Ranking nanobody variants against a Streptomyces ASCH domain protein

The target was an ASCH domain-containing protein from Streptomyces, and the site was a patch of strands with neighbouring loops and helices. All structures and binding outcomes here were computed, and none was measured at the bench.

Target sequence: MWPRVNGMRALELGTIGEMRERLNALVLAGRKTATTGLLAEYVEETEGLEFEGERLALLGNDGDCVATIEITGVELTSFGGVTWEHATAEGEGDRSLDEWRTGHRRFWEDIGTPVDEDTPLVCLRFRLSSPCAGT

Starting nanobody: QVQLVESGGGLVQAGGSLRLSCAASGFTSSNIHSAWFRRAPGKEREFVAYINASGSRIEYTDSVKGRFTISRDHAKNTVSLQMNSLRPEDTAVYYCAKWSSRPRENFTYWGQGTRVTVSA

Backbone model:
């Protein structure tokens, strides 16, 4: 099962370090409203797909909750089937779908999970919700 | 219009078997990927099994490995899930999901589900 923070599943963007900081800042600014994961990651998660209205804890580099997000959409697709609309919602500054694909192929290769056109993905849509509980 | 219809659910005793089928119509692309998900009482859609369009890639969730087998019919519009050695925790509504790698829309098509009940 994936990590839980205050009963919420964790959302960990990118790799620890500057990438995670940059991606989290895009979420906090309201510019990033989508993310993309591999369906293979769900082999270990028995609670299943995220669902509309589910709240997730966005984690910082230290494992702290930096924001709460609310899922607004969940779709399955293949790497080759990702749309420009989804890539744009990711808010990461890609200027074309080819640029998004090149960058994401590199990212997944770098972390040891290389992809091809048929690799199944989970595309999440979300909005920034409330701050994390400050206890 | 794309339509997915699951069949083959029912009541079975623990240790038994069922075969689910998902019939698809209305797709205009031949590059269709398929998965089975299940929703147990009080839970959300749990991934069960995946098969890509060509049949060259298959994945299962850990709890069903060795007991469930996903396959495609040669006719290409039917995907099946053979479920052996069923357990009470497999009780769920089973849903077929399909998507094309060619559409410019990022939507998954779902069937209405078929109920599987495994009694102790």

Numbering is sequential along each chain, with no antibody scheme. Target residues are always labelled as such, and all others belong to the nanobody.

At the start, framework residues Phe37, Phe47 and Trp110 covered a hydrophobic patch formed by target Leu39, Val43, Leu49 and Leu76. CDR3 lay along the target strand from Glu75 to Ser78, while CDR1 and CDR2 met the acidic loop around target Asp118. Each trial altered the best design so far, called the reference, and was ranked against it.

Trial 1 set p.Arg104Gly against the reference: predicted binding was stronger. In CDR3, Arg104 had only grazed target Thr83, and glycine made no lasting contact, so the contacts don't explain the gain. Glycine may have let the loop settle more comfortably. The swap was carried forward.

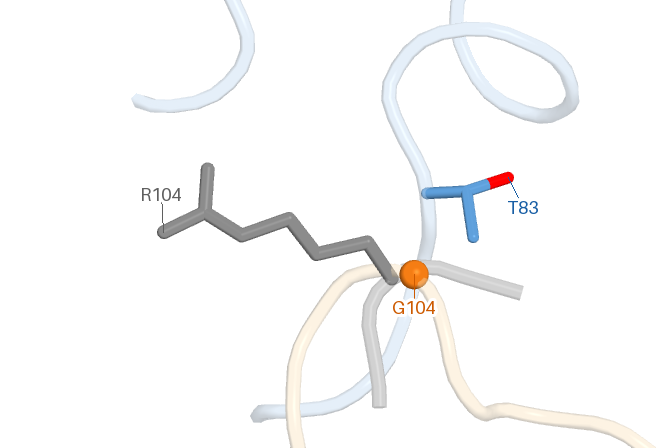
The p.Arg104Gly swap, with the old side chain in gray, the new residue in orange and target Thr83 in blue. Only one of the repeated predictions is pictured each time, with dashes for its possible hydrogen bonds; the text follows the consensus of the predictions, so the two can differ.

Trial 2 altered CDR2 by p.Asn52Ser, and the modelled grip stayed about as it was. Serine still rested against target Asp118 but lacked asparagine's hydrogen bond to it, suggesting that this bond was dispensable. The reference kept Asn52.

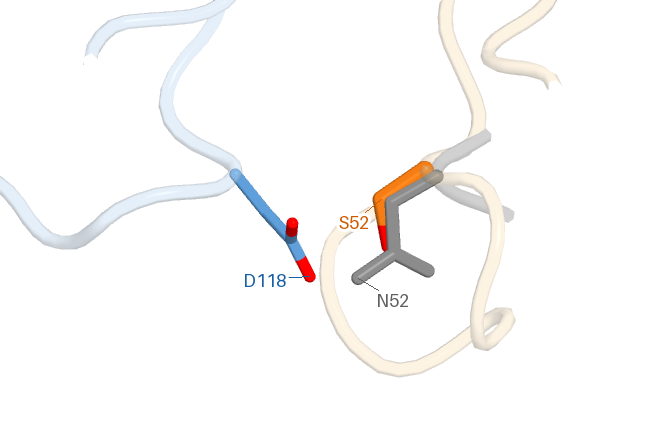
The p.Asn52Ser swap with target Asp118.

In trial 3, the variant with p.Tyr50Phe and p.Asn52Asp was predicted to bind less strongly. In CDR2, Phe50 lay against target Leu39 and Pro120 but had no hydroxyl to bond with the backbone of target Asp118. Asp52 replaced a hydrogen bond to that same aspartate with a nearby negative charge. Either change could have hurt, and neither was kept.

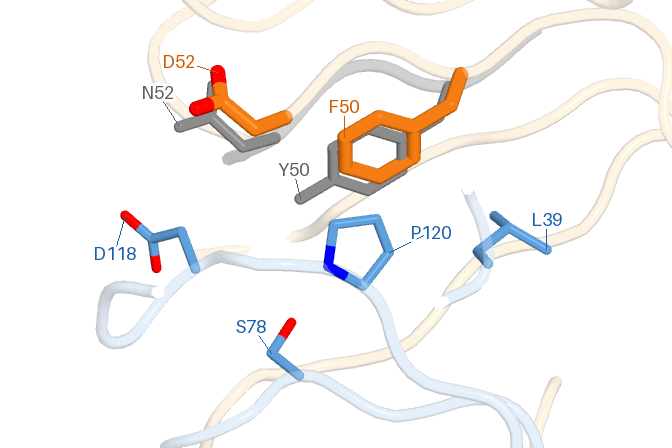
The p.Tyr50Phe and p.Asn52Asp swaps with target Leu39, Ser78, Asp118 and Pro120.

With p.Tyr50Met in trial 4, computed affinity sank far below the reference. Methionine still reached target Pro120 but lost the bond to the backbone of target Asp118. Hydrophobic contact alone apparently could not replace a rigid ring with a polar tip.

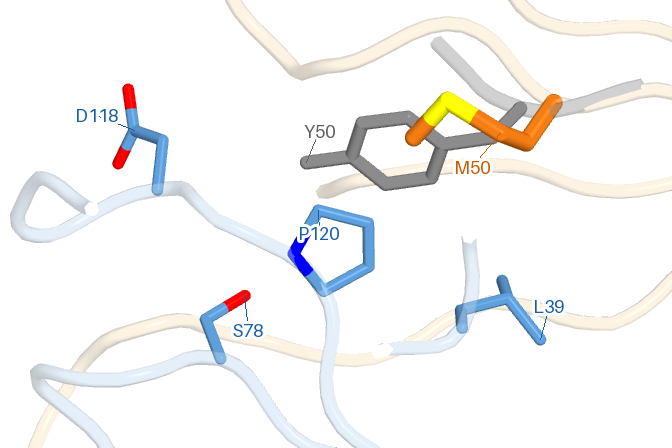
The p.Tyr50Met swap with target Leu39, Ser78, Asp118 and Pro120.

The trial 5 complex, carrying p.Tyr50Asp and p.Ser101Asn, was predicted to hold far less tightly. It could not be modelled reliably, so its contacts are unknown. In CDR3, Ser101 had only skimmed target Ser78, Gly80 and Gly81. Trading the Tyr50 ring for a carboxylate beside an acidic loop is a plausible cause, though the swaps were not separated.

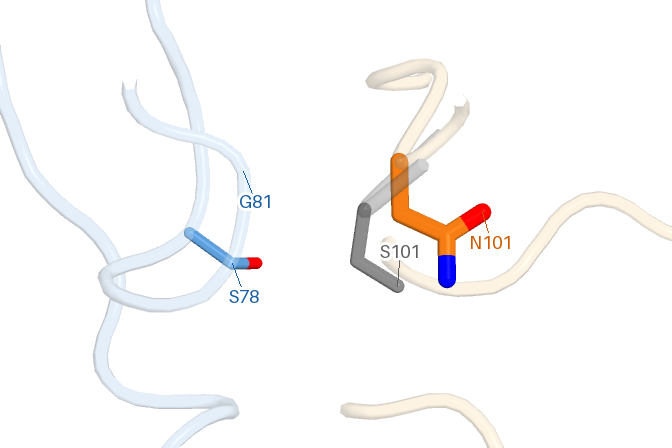
The p.Ser101Asn swap, laid onto the earlier design's pose, with target Ser78 and Gly81.

Trial 6 compared p.Asn52Ser plus p.Ser101Ala with the reference: predicted binding was weaker. Ser52 again lacked the bond to target Asp118, while Ala101 kept serine's faint contacts. Since p.Asn52Ser alone had been about neutral, alanine or the combination probably carried the cost, for reasons the contacts leave unclear.

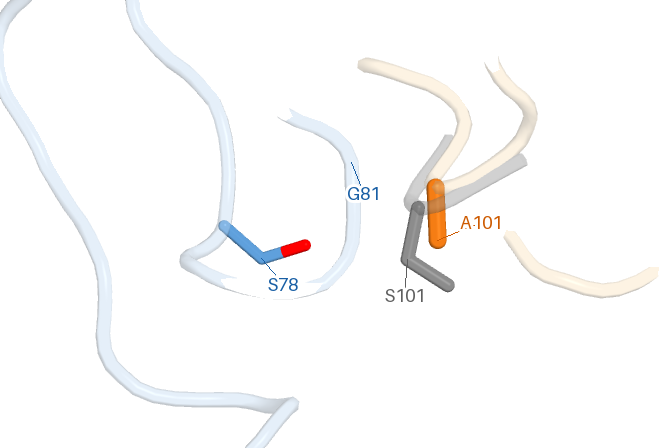
The p.Ser101Ala swap with target Ser78 and Gly81.

Trial 7 introduced p.His33Ile and p.Ser101Ala, and the modelled grip loosened. In CDR1, Ile33 touched target Ser78, Asp118 and Pro120 but gave up histidine's hydrogen bond to the serine, which now bonded to the Ala101 backbone. Tyr50, Trp99 and Thr108 also lost hydrogen bonds. The added packing seemingly did not repay those losses.

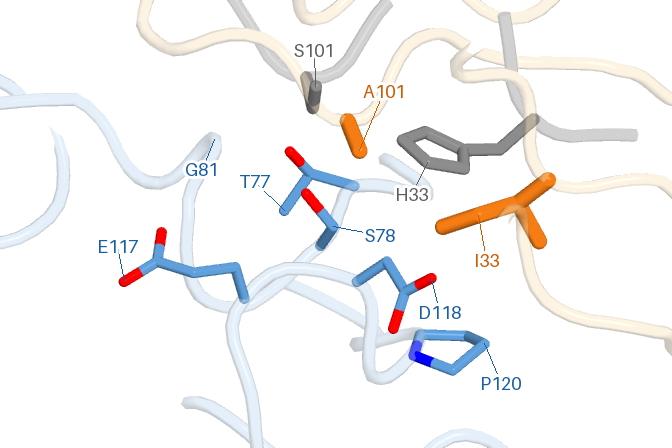
The p.His33Ile and p.Ser101Ala swaps with target Ser78, Gly81, Asp118 and Pro120.

In trial 8, the variant with p.Tyr50Trp and p.Arg57Thr was expected to bind less strongly. Trp50 stayed against target Pro120 without tyrosine's hydrogen bond. In CDR2, Arg57 had made a salt bridge with target Asp116 and a hydrogen bond to target Thr119, and the short, neutral threonine made neither. Both swaps thus removed links to the acidic loop, and either may have mattered.

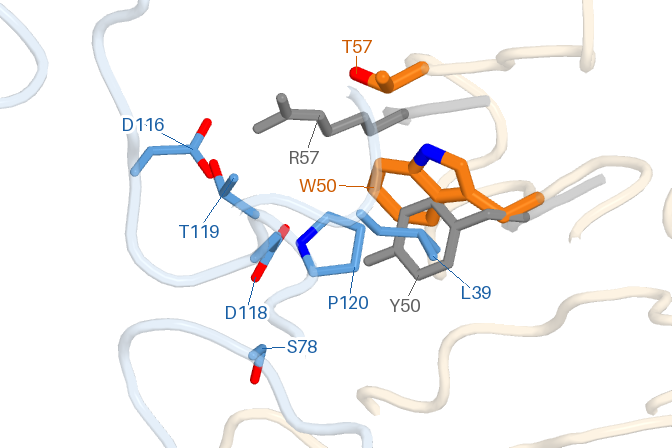
The p.Tyr50Trp and p.Arg57Thr swaps with target Asp116, Asp118, Thr119 and Pro120.

With p.Arg57Ile and p.Pro103Ala in trial 9, predicted affinity fell far below the reference. No dependable binding geometry emerged. Isoleucine cannot form a salt bridge with target Asp116, but Pro103, despite making no regular target contact, may also have helped to shape CDR3.

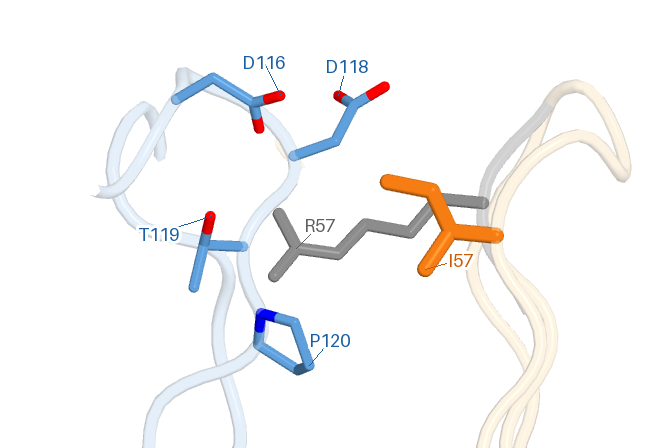
The p.Arg57Ile swap with target Asp116, Asp118, Thr119 and Pro120.

The trial 10 complex, carrying p.Ala53Pro and p.Phe107Lys, was predicted to hold more tightly. Pro53 brushed target Asp118, where alanine had made no persistent contact, and Lys107, like the phenylalanine before it, only just reached target Glu75. His33 and Trp99 lost hydrogen bonds to target Ser78, so the contacts don't account for the gain. Proline may have stiffened CDR2, and lysine in CDR3 may have suited the acidic surface. Both swaps entered the reference.

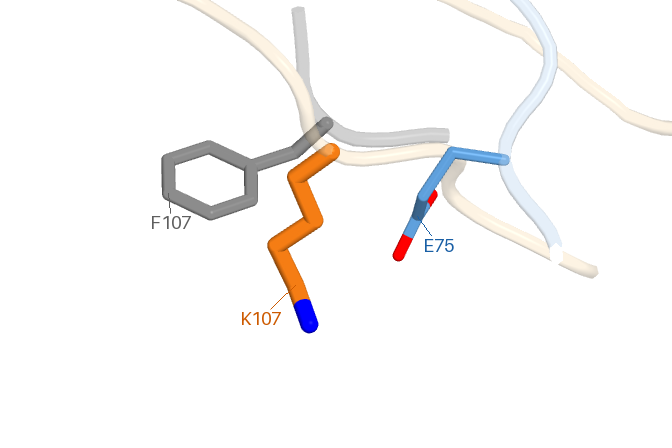
The p.Phe107Lys swap with target Glu75.

Trial 11 set p.Tyr50Phe plus p.Thr108Tyr against the new reference: predicted binding was far weaker. The variant had no trustworthy placement. In CDR3, Thr108 had hydrogen-bonded to target Glu75 and the backbone of target Leu76 while nestling against that leucine. A bulky ring may not fit there, though the Tyr50 hydroxyl was lost too.

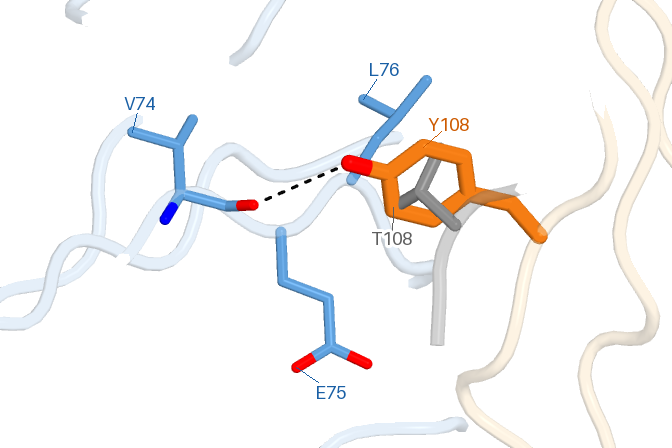
The p.Thr108Tyr swap with target Val74, Glu75 and Leu76.

Trial 12 altered CDR3 by p.Trp99Thr and p.Thr108Arg, and the modelled grip loosened greatly. Trp99 had covered target Leu76 and Thr77, on the same strand that Thr108 held. Shrinking one residue and enlarging the other plausibly spoiled that fit, but the structure was too uncertain to show new contacts.

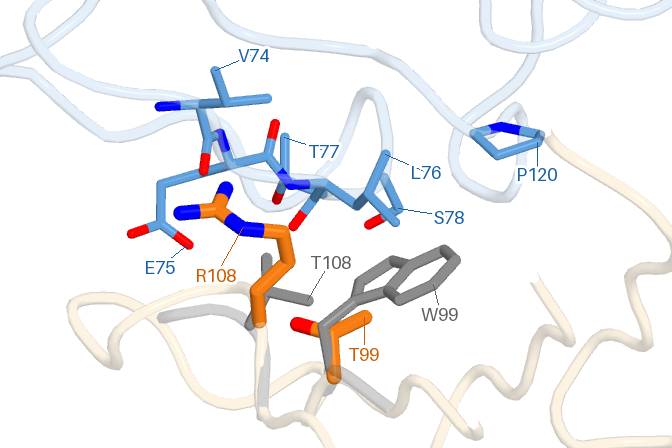
The p.Trp99Thr and p.Thr108Arg swaps, laid onto the earlier design's pose, with target Glu75, Leu76, Thr77 and Ser78.

In trial 13, the variant with p.Tyr50Leu and p.Gly104Glu was predicted to bind far less strongly. Leucine, like methionine earlier, kept contact with target Pro120 and lost the bond to target Asp118. Gly104 had lightly touched target Thr83 in this reference, whereas Glu104 found no stable partner and added negative charge against an acidic target. The resemblance to trial 4 points to position 50 without clearing the glutamate.

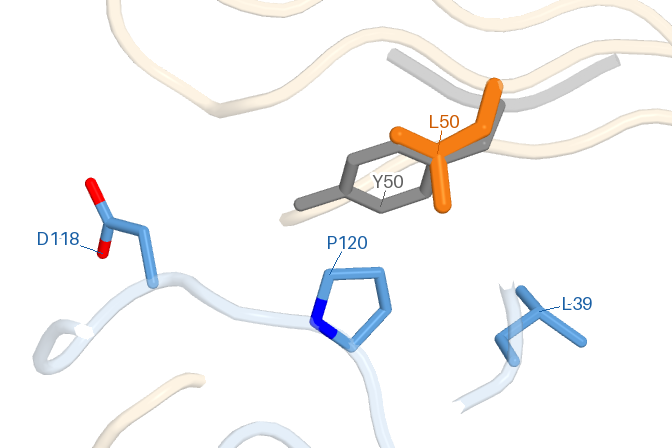
The p.Tyr50Leu swap with target Leu39, Asp118 and Pro120.

With p.Ser101Phe and p.Asn106Ser in trial 14, computed affinity dropped below the reference. Phe101 made fuller contact with target Ser78, Gly80 and Gly81, but further along CDR3, Ser106 only grazed target Thr83, where asparagine had rested. Either the ring was too bulky or the asparagine was missed, perhaps both, though the contacts cannot settle it.

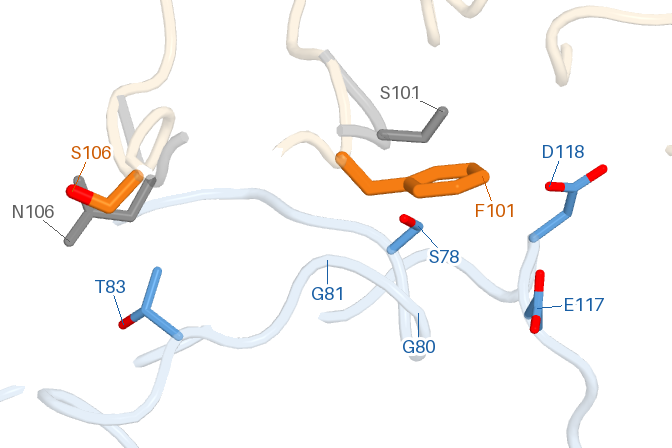
The p.Ser101Phe and p.Asn106Ser swaps with target Ser78, Gly80, Gly81 and Thr83.

The trial 15 complex, carrying p.His33Tyr and p.Ser101Val, was predicted to hold more tightly. Tyr33 kept histidine's contacts with target Ser78 and Asp118 and added a hydrogen bond to the aspartate. Val101 sat against target Gly81, which serine had only skimmed, and Asn106 gained a bond to that glycine's backbone. A longer hydrogen-bond donor and a compact hydrophobic group may both have helped. The pair was carried forward.

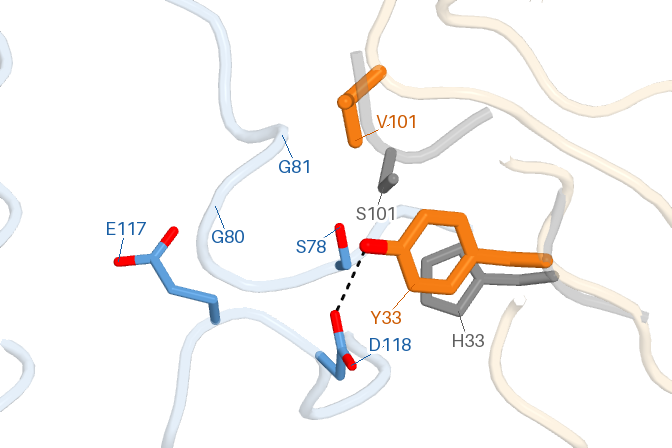
The p.His33Tyr and p.Ser101Val swaps with target Ser78, Gly81 and Asp118.

Trial 16 compared p.Trp99Gln with that reference: predicted binding was far weaker. No credible bound arrangement remained. As this swap came alone, it suggests that target Leu76 and Thr77 needed the broad indole surface, which a flexible polar side chain cannot supply.

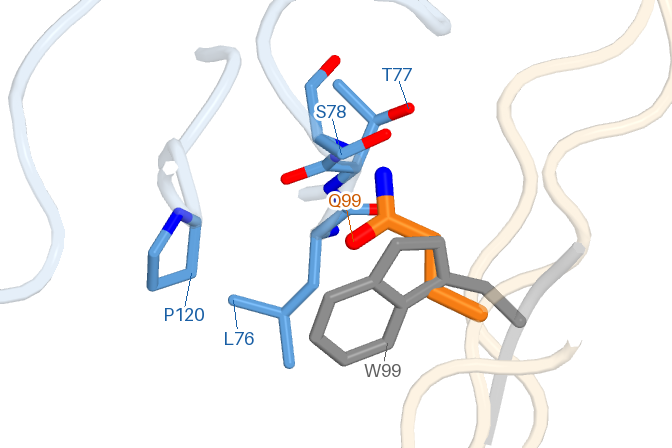
The p.Trp99Gln swap, laid onto the earlier design's pose, with target Leu76, Thr77, Ser78 and Pro120.

Trial 17 introduced p.Thr108Arg alone, and the modelled grip loosened sharply. The nanobody could not be placed with any certainty. Arginine might look a natural partner for target Glu75, but threonine's close fit and hydrogen bonds along the strand seem to have mattered more than charge.

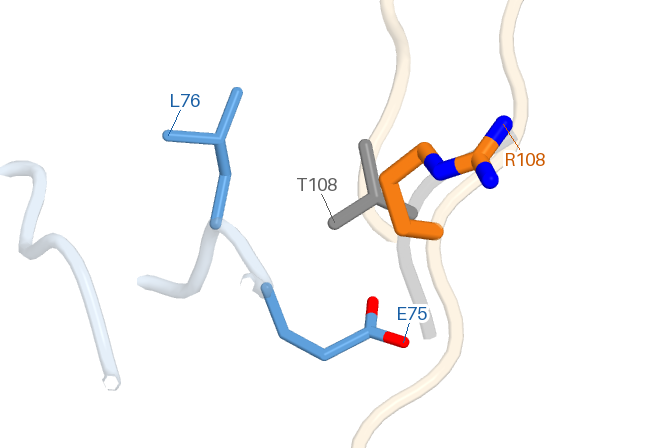
The p.Thr108Arg swap, laid onto the earlier design's pose, with target Glu75 and Leu76.

The best design in the series was the trial 15 variant, carrying p.His33Tyr, p.Ala53Pro, p.Ser101Val, p.Arg104Gly and p.Phe107Lys. Its predicted binding ranked far above the start, and its interface was modelled with confidence.

Final sequence: QVQLVESGGGLVQAGGSLRLSCAASGFTSSNIYSAWFRRAPGKEREFVAYINPSGSRIEYTDSVKGRFTISRDHAKNTVSLQMNSLRPEDTAVYYCAKWSVRPGENKTYWGQGTRVTVSA

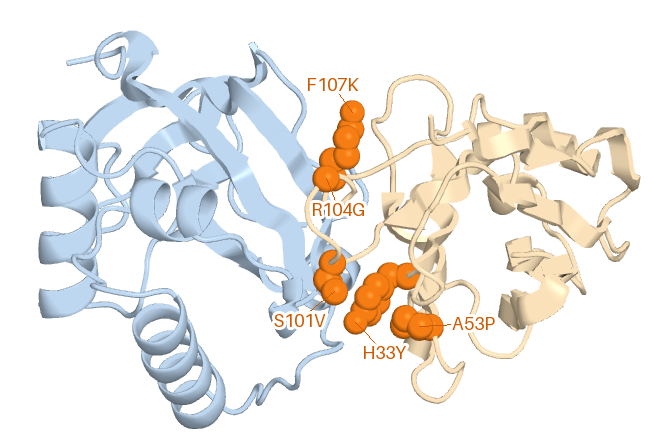
The whole final complex, with the target in pale blue, the nanobody in pale orange and side chains that differ from the start as orange spheres.

Overall, the predictions favored holding both the target's strand and its acidic loop. The strand called for a broad aromatic at Trp99 and a small hydrogen-bonding residue at Thr108. The loop called for Tyr50, apparently for both ring and hydroxyl, and probably for the long, positive Arg57, which was only changed in pairs. Framework aromatics Phe37, Phe47 and Trp110 covered the hydrophobic patch but were never varied.

Around that core, the predictions favored Gly104, Tyr33 together with Val101, and Pro53 together with Lys107. They argued against replacing Tyr50, shrinking Trp99 or enlarging Thr108, and, less certainly, against removing Arg57 or adding carboxylates near this already acidic site.